# A nanobody against a pyridoxamine 5'-phosphate oxidase-like protein

The binder covers a surface of strands, helices and loops on an actinomycete protein, the pyridoxamine 5'-phosphate oxidase N-terminal domain-containing protein. Nothing here is measured: the structures are predicted, and each effect on binding is a computational judgment of the modelled interface.

Target sequence: MADDTYDPRTLIADSSLGILATIRANGLPQLSPVTTVYDRDADTVLVSMTAGRAKTVNLRRDPRAAVEFTSADGYTWATAEGAVTLTGPGTEPDGPEVDALVEYYRRGAGEHPDWDEYRSVMVSDRRVLMTLHIERVYGEKLR

Starting nanobody: QVQLQESGGGLVQAGGSLRLSCAASGNVLEYTSTGWYRQAPGKEREFVAAIFMFGITVYADSVKGRFTISRDNAKNTVYLQMNSLKPEDTAVYYCASDGAYYWGQGTQVTVSS

A model of the two together, with the target as the first chain:
């Protein structure tokens, strides 16, 4: 019999699309797809979002969150839970808030062909970096 | 504020192809999700396809293998290549951005038998 020691962080590291669950003011979950970057050294999940969207508003009120990942064939899944910190939106293209969004992009997609344009858009679009500090991970590999 | 403009709709015979375009005001589509939705007369709006920041694509089962979503970041434009069109693909096609927060005005696609 094969060893069943599945590490859910493997799927998290191999994924760049997850479902973020945030907590609405009425206590119901709000779910949305998000583009993720996993930082293995920090054990965090990074997500870029805009300041005025529902998920961002929810996280400012209640930093508890989870991100779920499911493999393309549906037989492997993982959930990361923890507390979120939000960085930004920054007002300076060369400021530390935008620097954090640069690193998110670099880790997820590599070098941007025009970093000056990227930085300007992060400011004008009021982009915020979500950092999920993982406190618990669970999941299952069925096949 | 993001404004979206669809184009490329029209009349096509079954089995034919069309390419829809969604151009955005401002340089924003690279940094968010963009999707195509459609609504036939008397039916609810339904999801067709989406593309995410790092290029991941998702499709409704009814269009997998026939439709391809893509993005040209330099043109700030998202495309929907529609092949092997069927009469049931007839609908108004809408582009939506940022998790369906911003919507275009729609472009009509009519597939004749």
């Amino acid at each position: 019999m094969a060893d069943d020691t599945y590490d859910p962080r493997t799927l998290i590291a191999d994924s760049s699309l997850g479902i973020l669950a945030t907590i609405r003011a009425n206590g119901l979950p709000q779910l949305s797809p998000v583009t993720t970057v996993y930082d293995r050294d920090a054990d965090t999940v990074l997500v870029s979002m805009t300041a005025g969207r529902a998920k961002t508003v929810n996280l400012r009120r209640d930093p508890r969150a989870a991100v779920e990942f499911t493999s393309a064939d549906g037989y492997t899944w993982a959930t990361a839970e923890g507390a979120v910190t939000l960085t930004g939106p920054g007002t300076e293209p060369d400021g530390p808030e935008v620097d954090a969004l640069v690193e998110y992009y670099r880790r997820g997609a590599g070098e941007h062909p025009d970093w000056d344009e990227y930085r300007s858009v992060m400011v004008s679009d009021r982009r915020v970096l979500m950092t999920l500090h993982i406190e618990r991970v669970y999941g299952e590999k069925l096949r | 504020q993001v404004q979206l403009q669809e184009s490329g709709g029209g009349l096509v015979q079954a089995g034919g192809s069309l390419r829809l375009s969604c151009a955005a005001s401002g340089n924003v589509l690279e940094y968010t999700s963009t999707g195509w939705y459609r609504q036939a007369p008397g039916k609810e709006r339904e999801f067709v396809a989406a593309i995410f920041m790092f290029g991941i694509t998702v499709y409704a089962d009814s269009v997998k293998g026939r439709f391809t979503i893509s993005r040209d970041n330099a043109k700030n434009t998202v495309y929907l290549q529609m092949n092997s069109l069927k009469p049931e693909d007839t609908a108004v096609y809408y582009c939506a951005s940022d998790g369906a927060y911003y919507w275009g005005q729609g472009t009509q696609v009519t597939v004749s038998s």

Numbering runs sequentially along each chain, without an antibody scheme. The nanobody's CDR1 loop meets the target around H112 and Y118, CDR2 lies across L17, T35 and Y104, and CDR3 faces R53. Each round edits the binder and compares it with the reference, the best design so far.

## The CDR2 and CDR3 contacts

Q: What does M53->V do in CDR2?

A: It is predicted to diminish binding. Methionine rests against target T35 and Y104, whereas valine only grazes T35 and Y105. The short, branched side chain probably lacks the reach needed here.

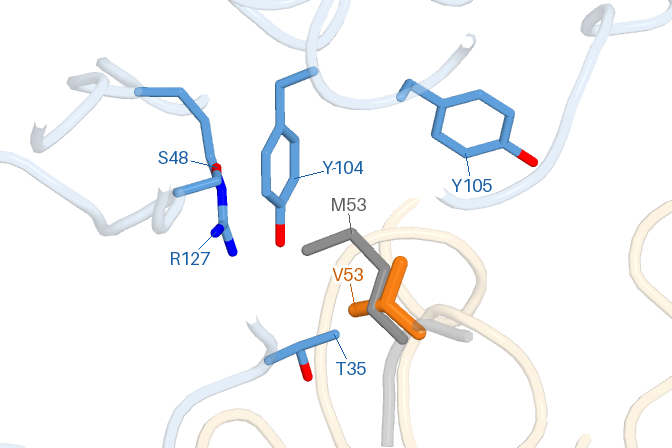
M53->V near target T35, Y104 and Y105, with the old side chain gray, the new one orange and target residues blue. The close-ups each come from a single predicted structure, whose polar contacts are dashed; some don't hold up in repeat predictions, and the text doesn't count them.

Q: How does G99->D fare in CDR3?

A: The edit is computed to be favorable. Glycine has no lasting contact with the target, while aspartate forms a salt bridge with target K55. Binder D98 also settles against target R53. An acid seems to suit this basic patch, and D99 joins the reference.

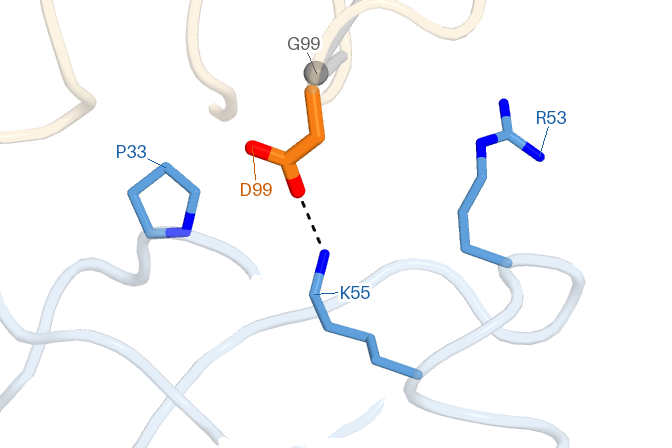
G99->D with target P33, R53 and K55.

## The helical patch and flanking contacts

Q: What follows from Y31->D in CDR1?

A: The predicted effect is strongly negative. Tyrosine lies against target Y118, V121 and M122, hydrogen-bonds to H112, and makes a backbone hydrogen bond with R127. The aspartate variant has no reliable modelled pose, so its contacts are unknown. A small, charged group is plausibly a poor match for this largely hydrophobic patch.

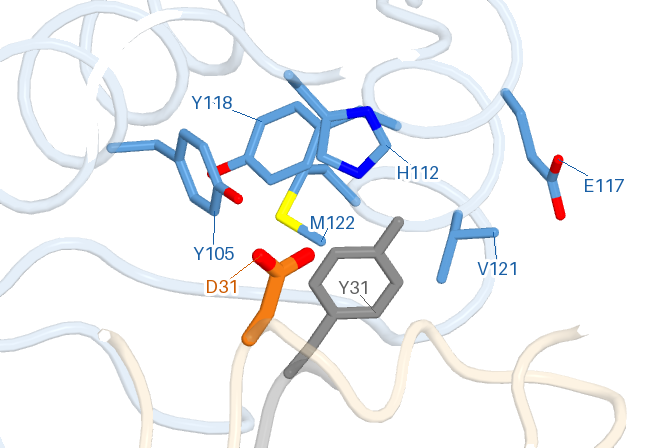
Y31->D with target H112, Y118, V121 and M122.

Q: Does I56->T in CDR2 change anything?

A: It is predicted to be tolerated, with little difference either way. Isoleucine's contact with target L17 gives way to a hydrogen bond from threonine to target S16. The two interactions may be worth about the same, and the reference keeps I56.

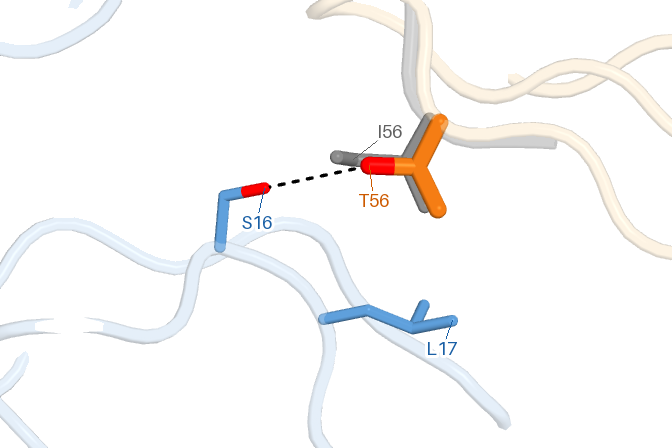
I56->T beside target S16 and L17.

Q: What about Y102->F in CDR3?

A: This variant is expected to be a weaker binder. In the reference, tyrosine leans on target R53 and hydrogen-bonds to it. Phenylalanine lacks only the hydroxyl yet holds no persistent contact, suggesting that the hydrogen bond keeps the ring in place.

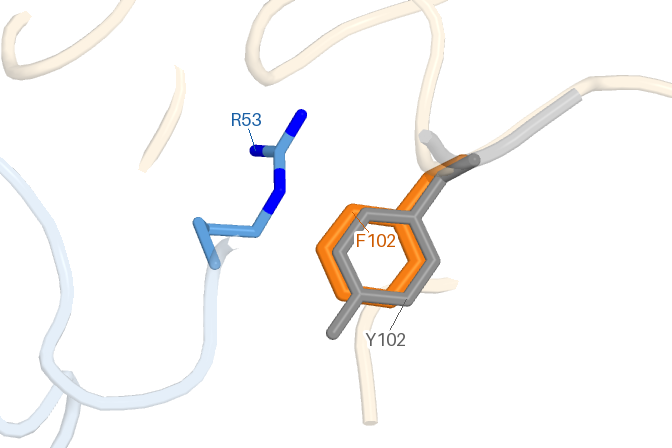
Y102->F beside target R53.

Q: How does Y31->I compare in CDR1?

A: It is predicted to be very damaging, and the variant cannot be placed on the target with confidence. Isoleucine is hydrophobic, but it has neither tyrosine's broad ring for target Y118, V121 and M122 nor a polar group for H112. Hydrophobicity alone appears insufficient.

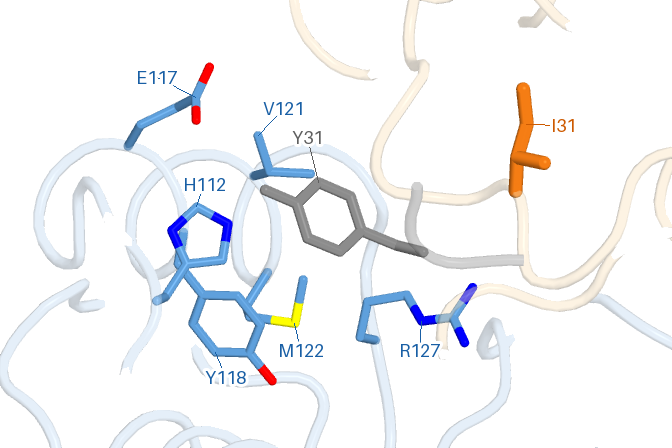
Y31->I, laid onto the earlier design's pose, with target H112, Y118, V121 and M122.

## The surface under CDR2 and nearby CDR1

Q: What happens with F54->L in CDR2?

A: The edit is computed to be highly unfavorable. Phenylalanine spans target T35 and V37 on the strand side and Y104, Y105, G108 and A109 on the helix side. Leucine retains only T35 and G108, and binder Y102 loses its hydrogen bond to target R53, although binder D98 gains a backbone one there. Leucine probably leaves this pocket underfilled.

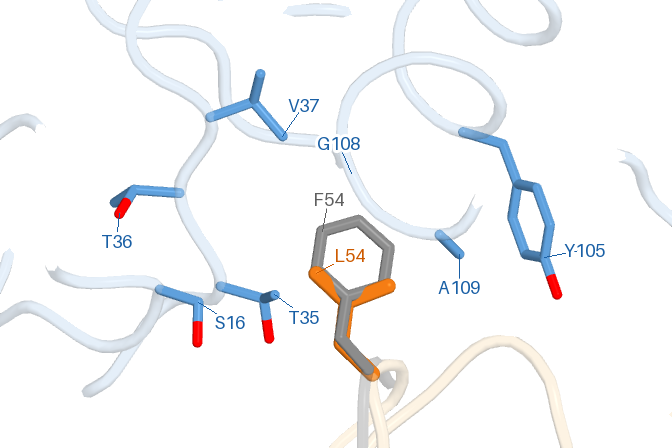
F54->L among target T35, V37, Y105, G108 and A109.

Q: And F52->P, in the same loop?

A: It is predicted to diminish binding sharply. Phenylalanine covers target L17 and P33, while proline merely brushes S16 and T35. Binder I56 also loses target L17, and new contacts, including a salt bridge from binder D98 to target R127, do not compensate. Both the missing ring and proline's backbone restrictions could contribute.

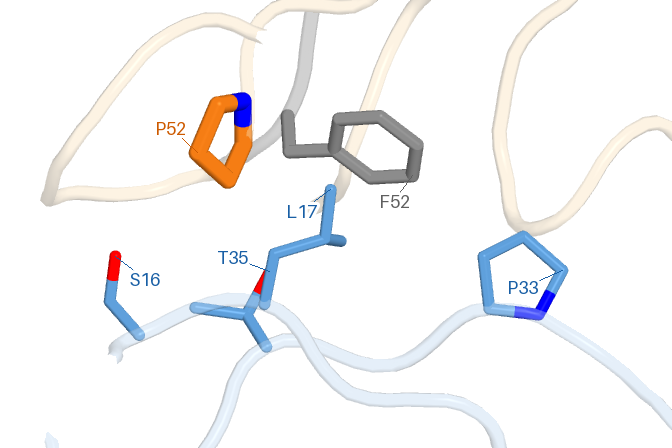
F52->P with target S16, L17, P33 and T35.

Q: What is the effect of T32->S in CDR1?

A: The predicted effect is neutral. Either side chain only skims target R127, so threonine's methyl group seems to add little. The reference keeps T32.

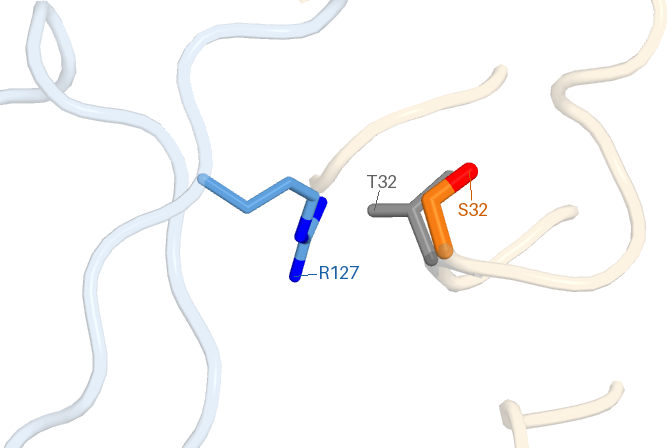
T32->S near target R127.

Q: What does F54->T do in CDR2?

A: The predicted effect is negative. Threonine touches target G108 and hydrogen-bonds to S16, giving up the rest of the ring's pocket. The binder shifts: its F52 and D98 gain contacts, but its Y31 loses the hydrogen bonds to target H112 and R127. Poor filling is again a likely cause, though the contacts do not clearly explain why threonine costs less than leucine.

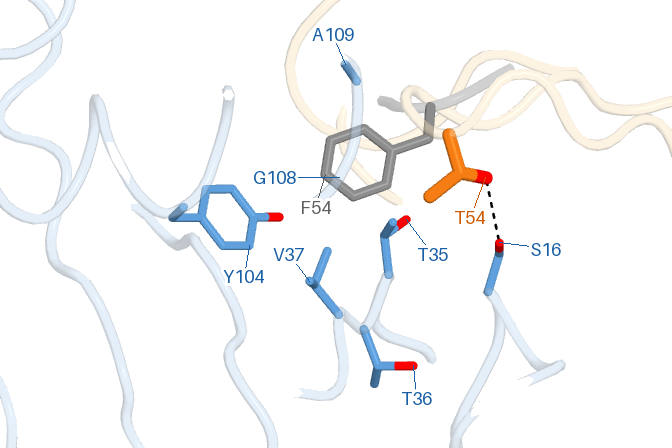
F54->T with target S16, T35, V37, Y104 and G108.

Q: How does F54->W fare at that position?

A: It is computed to be unfavorable. Tryptophan keeps most of phenylalanine's partners, losing target Y105 and adding S16 and T36. Those contacts do not account for the result, but the larger ring may fit less comfortably.

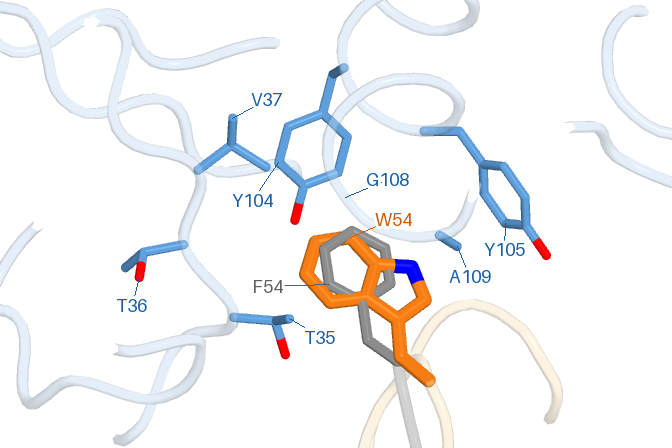
F54->W among target T35, T36, V37, Y104, Y105, G108 and A109.

## Around the target's two arginines

Q: What comes of Y31->S in CDR1?

A: The variant is expected to be a much weaker binder. Serine makes only glancing contact with target R127, leaving H112, Y118, V121 and M122 behind. The binder moves, trading contacts in all its CDR loops. Together with aspartate and isoleucine, this suggests that tyrosine anchors the pose.

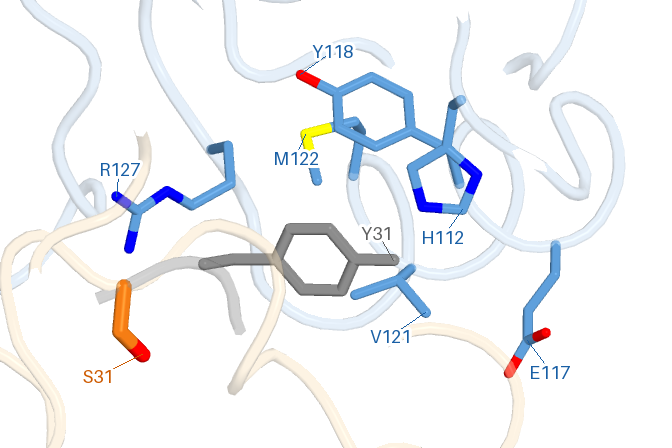
Y31->S with target H112, Y118, V121, M122 and R127.

Q: What does M53->E do in CDR2?

A: It is predicted to boost binding. Glutamate preserves methionine's packing against target T35 and Y104 and adds a hydrogen bond to Y104. Binder D98 also gains a hydrogen bond to target T50. Glutamate seems to offer the reach valine lacks, with a useful polar tip. The reference now carries M53->E/G99->D.

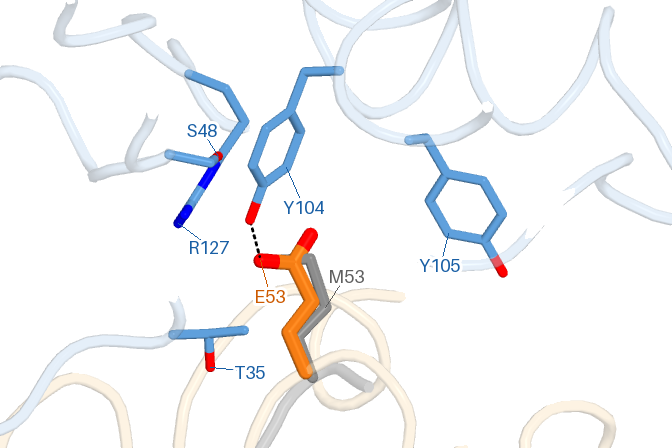
M53->E with target T35, Y104, Y105 and R127.

Q: How does Y102->S fare in CDR3?

A: It is predicted to be damaging. Tyrosine's hydrogen bond to target R53 disappears, serine finds no stable partner, and binder D98 loses its bond to target T50. Given the phenylalanine result, the position appears to need a hydroxyl held out at tyrosine's length.

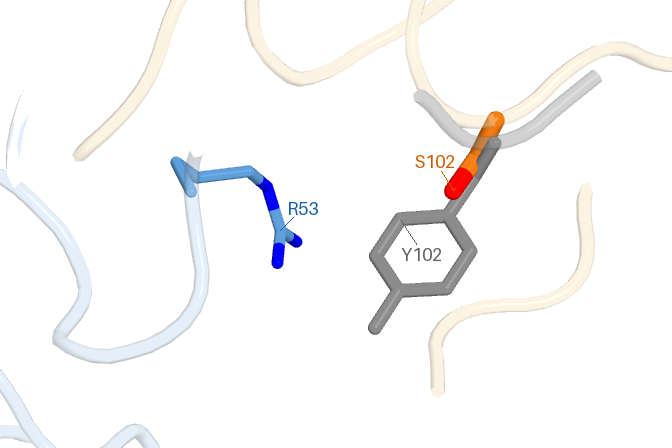
Y102->S beside target R53.

Q: What follows from N27->Y in CDR1?

A: The edit is predicted to be advantageous. Asparagine hydrogen-bonds to target E117, whereas tyrosine rests on D125 and hydrogen-bonds to T50 and R127. Binder V28 gains contact with target V121 and a backbone hydrogen bond to D125, and binder Y31 now meets target Y105. These gains apparently outweigh the loss of binder E30's hydrogen bonds to target Y105 and H112. Y27 enters the reference.

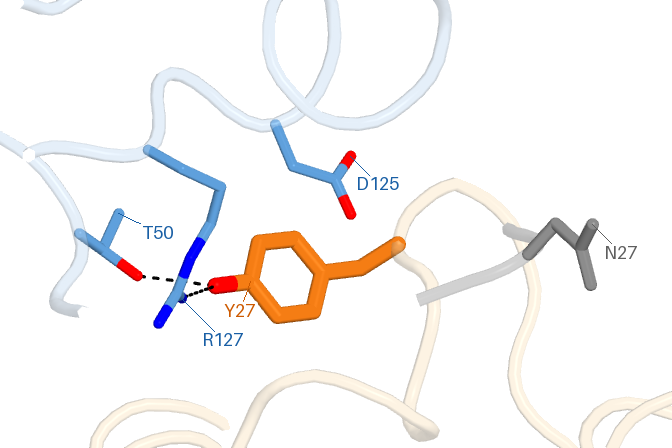
N27->Y with target T50, D125 and R127, the old binder laid onto the new pose.

## The whole interface

The best design carries N27->Y/M53->E/G99->D. Its modelled interface is confident, and it is expected to be a much stronger binder than the starting nanobody.

Final nanobody: QVQLQESGGGLVQAGGSLRLSCAASGYVLEYTSTGWYRQAPGKEREFVAAIFEFGITVYADSVKGRFTISRDNAKNTVYLQMNSLKPEDTAVYYCASDDAYYWGQGTQVTVSS

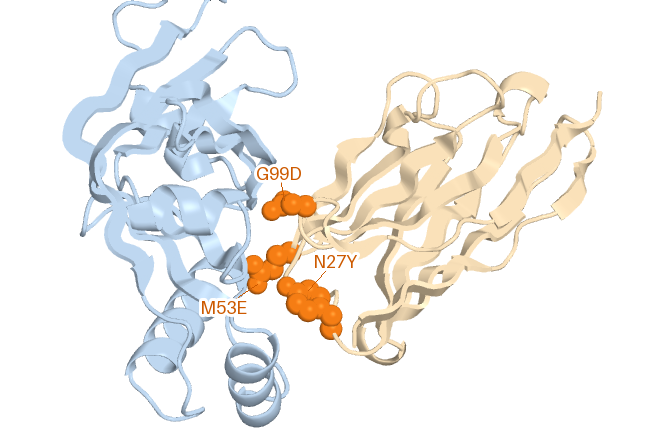
The final complex, with the target pale blue, the binder pale orange and side chains that differ from the start as orange spheres.

The predictions favor an interface built on the binder's aromatic residues: Y31 against target H112, Y118, V121 and M122, F52 over target L17 and P33, and F54 between the target's T35 strand and Y104 helix.

Around that core, they favor polar groups that reach their partners. Binder position 53 suits a long side chain able to hydrogen-bond to target Y104, and position 27 suits a tyrosine reaching target T50 and R127. In CDR3, aspartate at 99 pairs with target K55 and tyrosine at 102 with target R53, alongside the untested binder D98 and Y101. Binder positions 32 and 56 accept the modest edits tried, without predicted gain.

The predictions argue against replacing the binder's rings at 31, 52 or 54 with smaller side chains, enlarging 54 to tryptophan, shortening 53 to valine, or taking either the hydroxyl or the ring from 102.